# Designing an antibody against an anti-sigma factor antagonist

The starting design is an antibody Fv whose heavy chain (HC) and light chain (LC) both meet the target, an anti-sigma factor antagonist from Cyanophyceae. All structures and binding effects here are computed, and none has been tested experimentally.

Target: MMQTMTAPRATVIRPNGHFNAANAADFQQYLTAEVTQATHDCVVVNLEQVESMDSAGLMVLVHGLRVAQSLGKSFHLCSVAPSIRIIFELTQLDSVFEILDTPIEVTAA

Starting design: VH: EVQLQQSGAELVRPGALVKLSCKASGFNVKFFYMHWVKQRPEQGLEWIGRIQLILESLIYDPKFQGKASITADTSSNTAYLQLSSLTSEDTAVYYCARIDSKESPRGMDYWGQGTSVTVSS VL: DIQMTQSPASLSVSVGETVTITCRASENIYNYLAWYQQKQGKSPQLLVYAASNLADGVPSRFSGSGSGTQYSLKINSLQSEDFGNYYCQHGSRYEPWTFGGGTKLEIK

The two are predicted to dock like this:
């Protein structure tokens, strides 16, 4: 009767604001802690509330993905605004990340 | 146009070492996951491992730990598979492959033509 | 590690017939499953990704289905160019990949 029709369980991380050289260290510490402490093997970073991002912010996301892979966890991005998506494309980092076109339905942690 | 051009066939002796190449065009290997796959004669596909240079991520199937060494060079846009201490079990065709970054979940839609390695005494 | 059990190992069928190849995973793989066709002497080519999406240029007589631990590739009205080997594969861009054992599809 009930089949496995639901999306995988995931830990969802929802950062906000501007991600740039001025706050990259704080963002990196936050993201690393959340990825490390995540109870599910699937991590989703929802960028809906991110207003802007530069290359320093992108490298924080790269670091988060690297941490996730070292722990055997998958790392996904979703809700990437068009203005932010262009930055991924210009740096070719869109090929490094799993970017979902729509938010994943997840069970809250 | 995305292409993966692999090096030519190898005939080698047992105990030797061989290094296979996979030259990419149409994309930069630095930004992609590059995979290697083994296929013994008349047998199926076995995943060897993969590398991602930005992430400094290198993962092997346990069966290939100590046998295979995967590297890549951004200046030549080439991925490499090195096989050591060769035996007859290493006689196979070796493929490199790349995952299409635009589709999720993903599959390998870009494969090299394969490199035949024959280990004979 | 996730193990993939593919069946049947071989089929001998005629042009125009319909076949189904199955792949069973040792645990839920959440539709992270692809199907490949490999003709003799050639590299594998992607047919289906995400369990049910046809890759570009793949004829509509191919279809993928399934969820959870059980997945299928169906080929309607076989053509002569469809004979060869078929493989299922589990894995995302991050995870170790696992191939099924393959299915050899031969002309009867």
């Amino acid at each position: 009767m009930m089949q496995t029709m639901t999306a995988p369980r995931a830990t969802v991380i929802r950062p906000n604001g501007h991600f740039n050289a001025a706050n990259a260290a704080d963002f990196q510490q936050y993201l690393t802690a959340e990825v490390t402490q995540a109870t599910h093997d699937c991590v989703v970073v929802n960028l809906e509330q991110v207003e802007s991002m530069d290359s320093a912010g992108l490298m924080v996301l790269v670091h988060g993905l690297r941490v996730a892979q070292s722990l055997g966890k998958s790392f996904h991005l979703c809700s990437v605004a068009p203005s932010i998506r262009i930055i991924f494309e210009l740096t070719q980092l869109d090929s490094v990340f799993e970017i979902l076109d729509t938010p994943i339905e997840v069970t809250a942690a | 146009e995305v292409q993966l051009q692999q090096s030519g066939a190898e005939l080698v002796r047992p105990g030797a070492l061989v290094k296979l190449s996979c030259k990419a065009s149409g994309f930069n290997v630095k930004f992609f996951y590059m995979h290697w796959v083994k296929q013994r004669p008349e047998q199926g596909l076995e995943w060897i491992g993969r590398i991602q240079l930005i992430l400094e991520s290198l993962i092997y199937d346990p069966k290939f730990q100590g046998k295979a060494s995967i590297t890549a060079d951004t200046s030549s846009n080439t991925a490499y598979l090195q096989l050591s201490s060769l035996t007859s079990e290493d006689t196979a065709v070796y493929y490199c492959a790349r995952i299409d970054s635009k589709e999720s979940p993903r599959g390998m839609d870009y494969w090299g033509q394969g490199t035949s390695v024959t280990v004979s005494s | 590690d996730i193990q993939m059990t593919q069946s049947p190992a071989s089929l001998s069928v005629s042009v125009g017939e319909t076949v189904t190849i199955t792949c069973r995973a040792s645990e839920n793989i959440y539709n992270y499953l692809a199907w490949y066709q490999q003709k003799q002497g050639k590299s594998p080519q992607l047919l289906v990704y995400a369990a049910s999406n046809l890759a570009d240029g793949v004829p509509s007589r191919f279809s993928g289905s399934g969820s959870g631990t059980q997945y299928s590739l169906k080929i309607n009205s076989l053509q002569s160019e469809d004979f060869g080997n078929y493989y299922c594969q589990h894995g995302s861009r991050y995870e170790p990949w696992t191939f099924g054992g393959g299915t050899k599809l031969e002309i009867k």

Numbering is sequential along each chain. Binder residues carry HC or LC; unprefixed residues are the target's.

The HC loops cover a helical surface: HC Y33 and HC L55 rest on V96, while HC F31, HC F32 and HC S101 gather around S95. LC R93 forms a salt bridge with E98. Each variant is compared with the reference, the best design so far.

## 1. HC E56G

Problem: What does HC E56G do in CDR-H2?

Solution: Predicted binding is reduced. The glutamate only grazes R66, yet with glycine the complex cannot be modeled reliably. Lost charge attraction or a looser loop could be responsible.

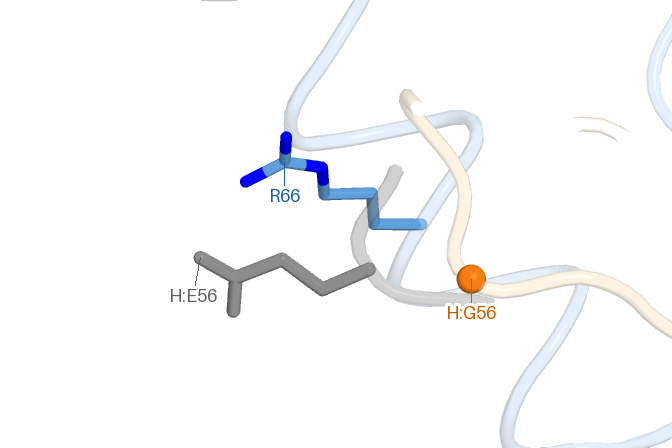
HC E56G beside R66, with the old side chain gray, the new one orange and the target blue. In every panel, a dashed line is a polar contact in that particular model; only those that persist from model to model count as bonds in the text.

## 2. HC L55H and LC Y30F

Problem: How do HC L55H (CDR-H2) and LC Y30F (CDR-L1) fare together?

Solution: They come out behind in the prediction, with an uncertain pose. HC L55 lies against L65 and V96, and LC Y30 against P8. Polar histidine may suit that hydrophobic patch poorly, though neither mutation is tested alone.

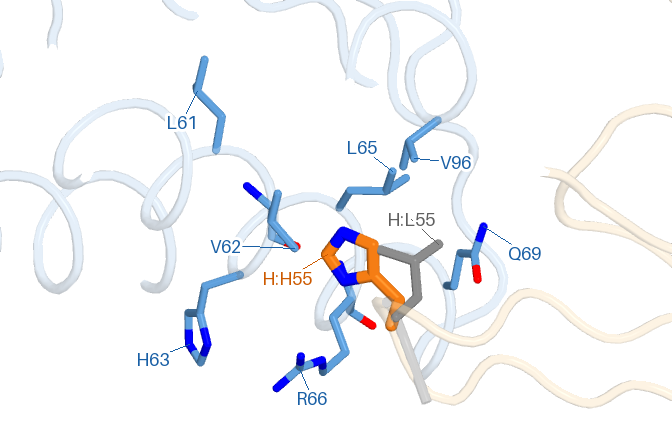
HC L55H overlaid on the reference pose, near L65, R66 and V96.

## 3. HC E56R

Problem: What follows from reversing a charge with HC E56R?

Solution: Predicted affinity is lower, and no dependable pose emerges. Like glycine, arginine removes the negative charge near R66, suggesting that the acid matters despite its marginal contact.

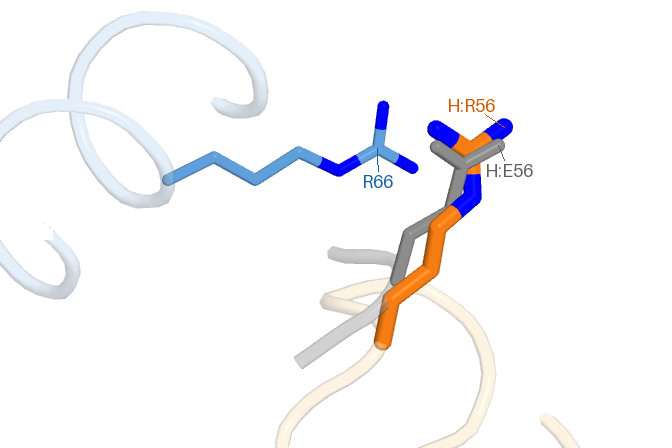
HC E56R beside R66.

## 4. LC R93H and LC E95R

Problem: What happens with LC R93H and LC E95R in CDR-L3?

Solution: Predicted binding is improved, and both carry forward. Histidine simply rests against E98, giving up arginine's salt bridge and its hydrogen bonds to the S95 and F97 backbone. LC position 95 makes no lasting contact either way.

Elsewhere, HC R50 gains a hydrogen bond to Q69, and HC D100 and HC S101 bond to S95 as HC F31 loses its bond there. This rearrangement may explain the gain, which belongs to the pair.

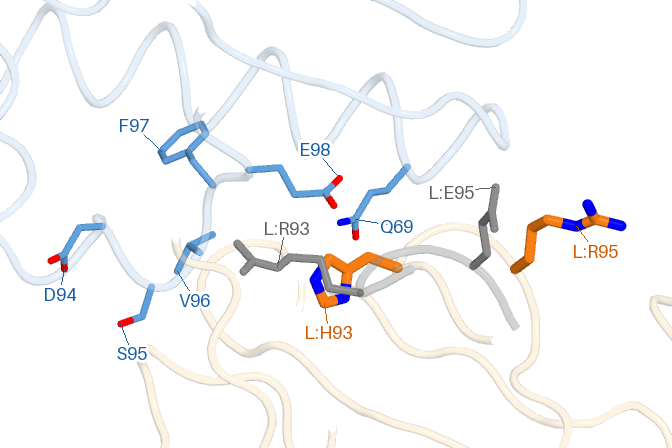
LC R93H and LC E95R with S95, F97 and E98.

## 5. LC Y32L

Problem: Can leucine replace tyrosine in CDR-L1, as LC Y32L?

Solution: The mutation is expected to hurt, and the pose becomes doubtful. In this reference the tyrosine touches and hydrogen-bonds to E98. Leucine has neither its reach nor its hydroxyl.

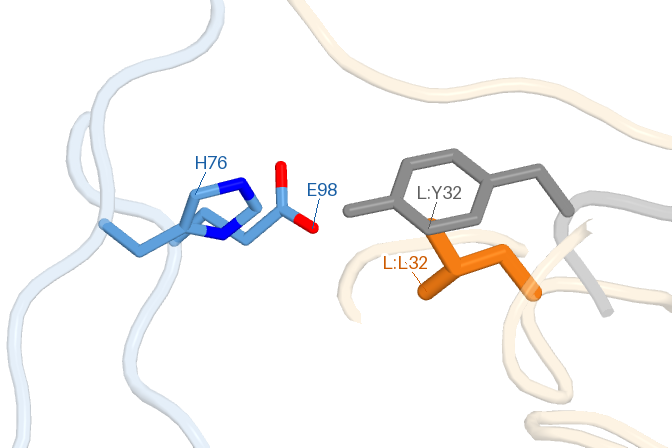
LC Y32L near H76 and E98.

## 6. HC F32Q

Problem: What does HC F32Q change in CDR-H1?

Solution: It comes out ahead in the prediction and joins the reference. Phenylalanine presses on S95, whereas glutamine only brushes it, and HC Q52 now meets V96. Removing the ring may let neighboring loops settle better.

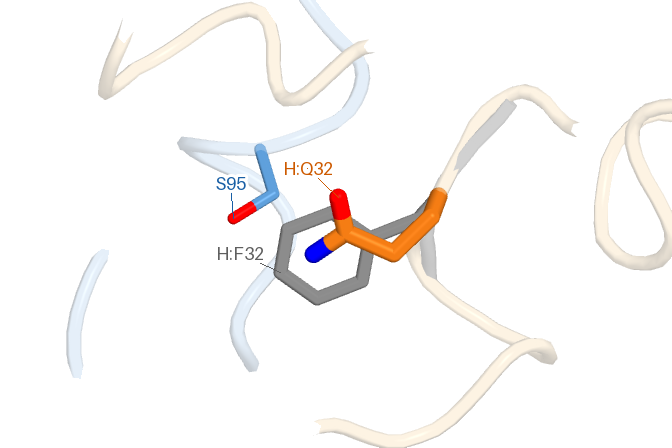
HC F32Q beside S95.

## 7. HC I54M and HC S57Y

Problem: How does CDR-H2 respond to HC I54M with HC S57Y?

Solution: Predicted affinity is much lower, with no trustworthy pose. The isoleucine sits against L93 and the serine hydrogen-bonds to Q69. Longer side chains may crowd these helices, but either mutation could be responsible.

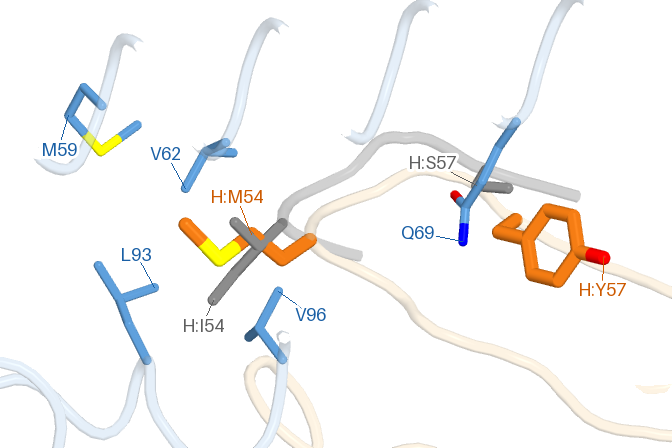
HC I54M and HC S57Y near V62, Q69 and L93.

## 8. HC S101A and LC Y94K

Problem: What comes of pairing HC S101A (CDR-H3) with LC Y94K (CDR-L3)?

Solution: Predicted binding is greatly improved, and both enter the reference. Alanine keeps the backbone hydrogen bond with S95 and nestles against S95 as well as V96. Lysine abandons tyrosine's contacts with G72, K73 and S74.

HC K102 gains a hydrogen bond to S95, LC H93 leaves E98 to bond with D41, and HC S57 releases Q69. A closer CDR-H3 fit is plausible, although the mutations' contributions cannot be separated.

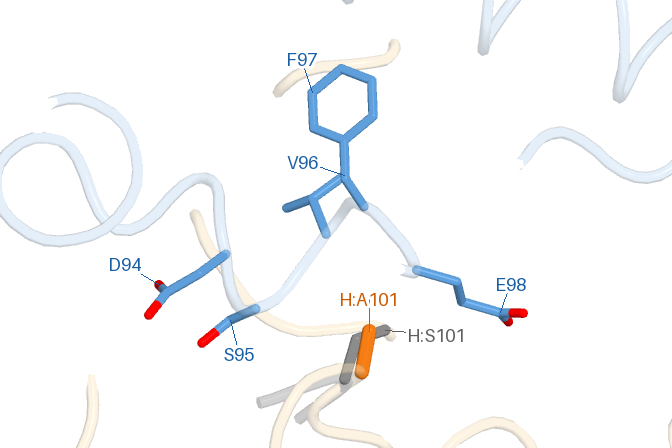
HC S101A near D94, S95 and V96.

## 9. HC F31E and HC D100T

Problem: What is the effect of HC F31E (CDR-H1) plus HC D100T (CDR-H3)?

Solution: The pair falls far behind in the prediction, leaving the pose unresolved. HC F31 leans on Q92, and HC D100 hydrogen-bonds to S95. Losing either the ring or the carboxylate could be costly.

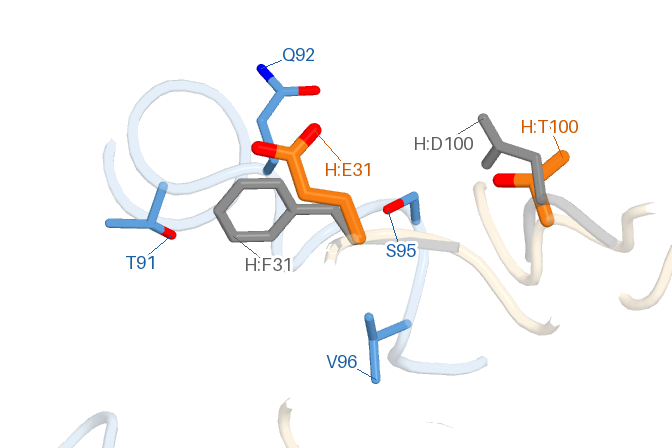
HC F31E and HC D100T near Q92 and S95.

## 10. HC D100L

Problem: And HC D100L on its own?

Solution: Predicted binding is sharply reduced. Leucine cannot replace aspartate's hydrogen bond to S95 and makes no stable contact. HC A101 loses its S95 bond and V96 contact, and HC I54 leaves V62. New contacts, including HC F31 bonding to S95, do not compensate. Aspartate appears to help anchor CDR-H3.

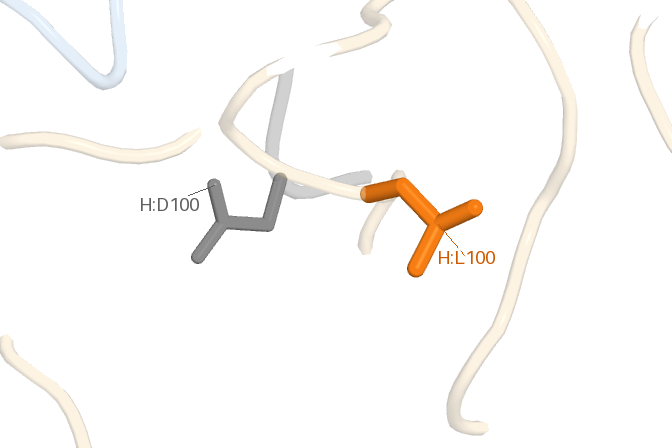
HC D100L with the old binder overlaid on the new pose, and no target residue near enough to draw.

## 11. HC R50S and HC K102Q

Problem: What if HC R50S (CDR-H2) accompanies HC K102Q (CDR-H3)?

Solution: Together they are expected to hurt badly. Serine loses arginine's hydrogen bond to Q69, although HC S57 regains one. Glutamine only skims the target where lysine bonded to S95 and the D94 backbone. HC Q52 also leaves V96. Either lost anchor may contribute.

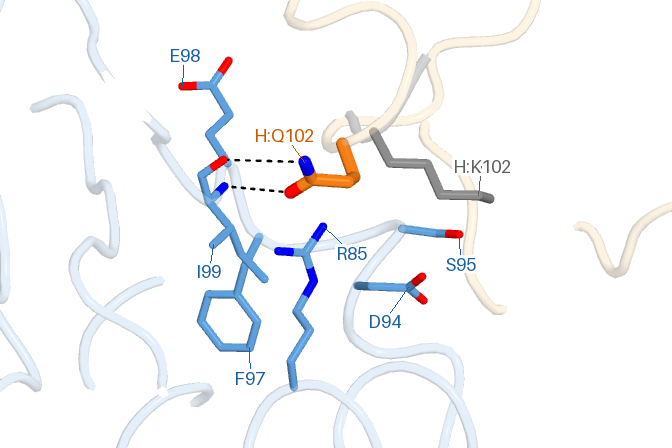
HC K102Q near R85, D94, S95 and F97.

## 12. HC Y33F

Problem: What does removing a CDR-H1 hydroxyl through HC Y33F do?

Solution: Predicted affinity is far lower, and the model finds no convincing pose. Tyrosine rests on V96 and hydrogen-bonds to both its backbone and Q69. Phenylalanine keeps only the ring, so those bonds appear important.

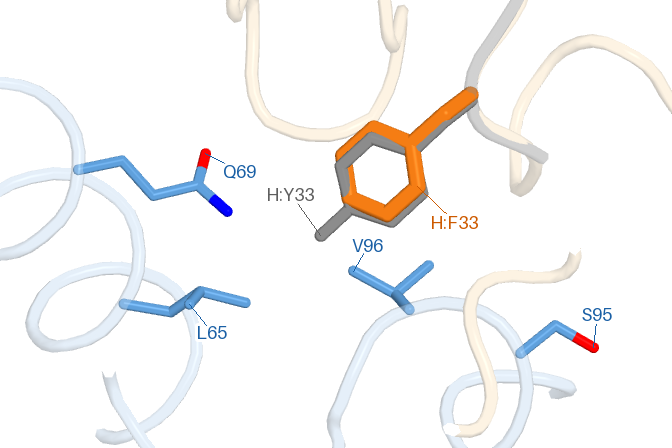
HC Y33F overlaid on the reference pose, near Q69 and V96.

## 13. HC Y33W and HC R106Y

Problem: How do HC Y33W and, in CDR-H3, HC R106Y perform?

Solution: They finish well behind in the prediction. Tryptophan retains the bond to the V96 backbone but, like phenylalanine, offers none to Q69. HC Y106 replaces a salt bridge to E98 with a hydrogen bond and packing. Both changes may matter, as may lost contacts with V62, G72 and K73.

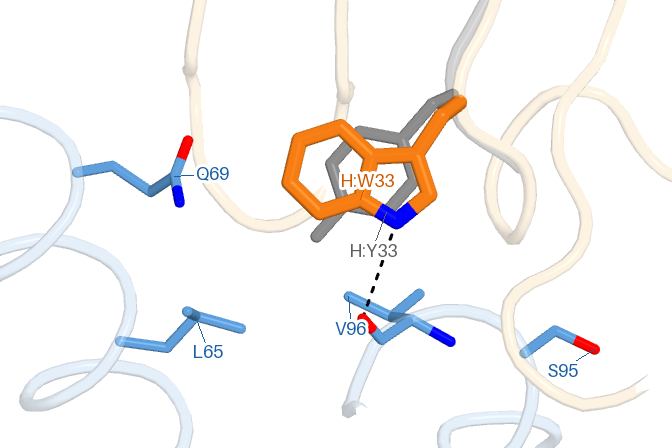
HC Y33W near L65, Q69 and V96.

## 14. HC L55F and LC Y32I

Problem: What results from HC L55F with LC Y32I?

Solution: Predicted binding is strongly reduced, and the placement is unreliable. Phenylalanine may be too bulky for leucine's place against L65 and V96. Isoleucine also cannot make the hydrogen bond that LC Y32 now forms with H76.

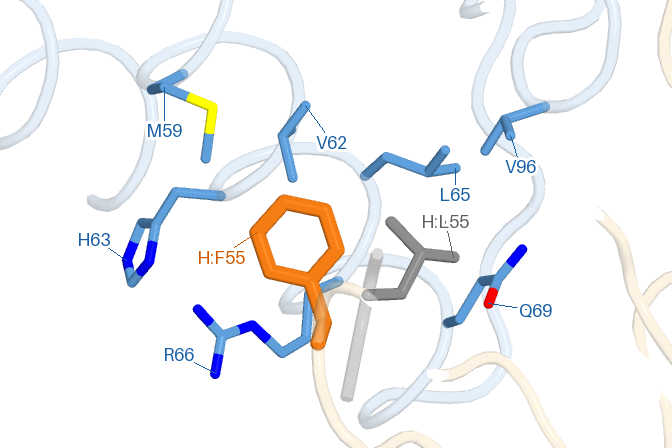
HC L55F overlaid on the reference pose, near L65, R66 and V96.

## 15. HC L55Q and LC Y32H

Problem: What about polar residues there, HC L55Q and LC Y32H?

Solution: Predicted affinity is much lower, again without a credible pose. Glutamine is less suited to a hydrophobic patch, and histidine may fall short of H76. Leucine's shape and hydrophobicity both seem useful, though HC L55 is never changed alone.

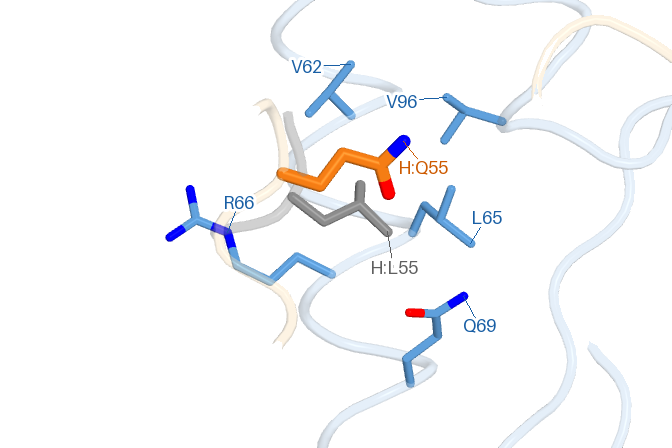
HC L55Q overlaid on the reference pose, near L65 and V96.

## 16. HC R106K and LC R95T

Problem: What do HC R106K and LC R95T do together?

Solution: Predicted binding is essentially unchanged, so the reference stays. Lysine preserves the salt bridge with E98, suggesting that positive charge is what counts. LC position 95 still has no lasting contact, and HC S57 regains its bond to Q69.

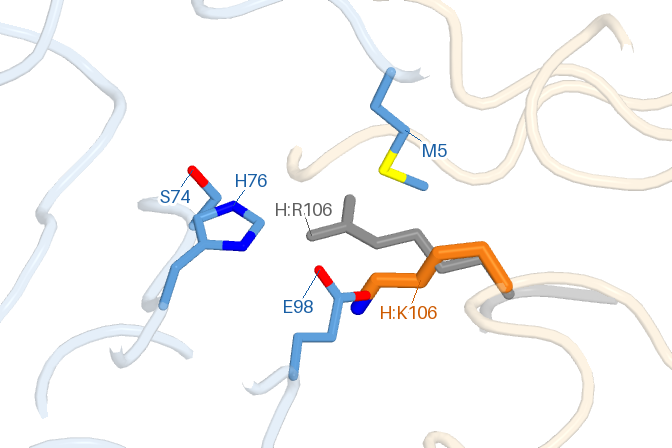
HC R106K near H76 and E98.

## What this target wants

The best design is variant 8, carrying HC F32Q, HC S101A, LC R93H, LC Y94K and LC E95R. Its modeled interface is confident, and its predicted binding is far better than the start's.

Final design: VH: EVQLQQSGAELVRPGALVKLSCKASGFNVKFQYMHWVKQRPEQGLEWIGRIQLILESLIYDPKFQGKASITADTSSNTAYLQLSSLTSEDTAVYYCARIDAKESPRGMDYWGQGTSVTVSS VL: DIQMTQSPASLSVSVGETVTITCRASENIYNYLAWYQQKQGKSPQLLVYAASNLADGVPSRFSGSGSGTQYSLKINSLQSEDFGNYYCQHGSHKRPWTFGGGTKLEIK

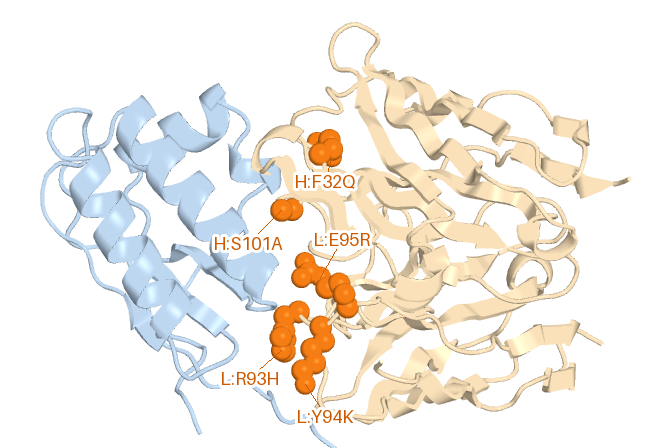
The final complex, with the target pale blue, the binder pale orange and mutated side chains as orange spheres.

The predictions favor a CDR-H3 fitted closely to D94, S95 and V96, with aspartate at HC 100, a small side chain at HC 101 and lysine at HC 102. Nearby, they favor glutamine over phenylalanine at HC 32. HC Y33 supplies both a ring for V96 and a hydroxyl for hydrogen bonding, sharing Q69 with HC R50, while aliphatic HC I54 and HC L55 cover V62, L65 and V96.

Around this core, they favor an acid at HC 56 facing R66, a positive charge at HC 106 facing E98, tyrosine at LC 32 reaching H76, and histidine at LC 93 beside D41. The clearest things to avoid are removing the HC Y33 hydroxyl, making HC 100 hydrophobic, and losing the HC E56 acid or the LC Y32 side chain. Bulky or polar replacements for HC L55 also look unfavorable, though that evidence comes only from paired mutations.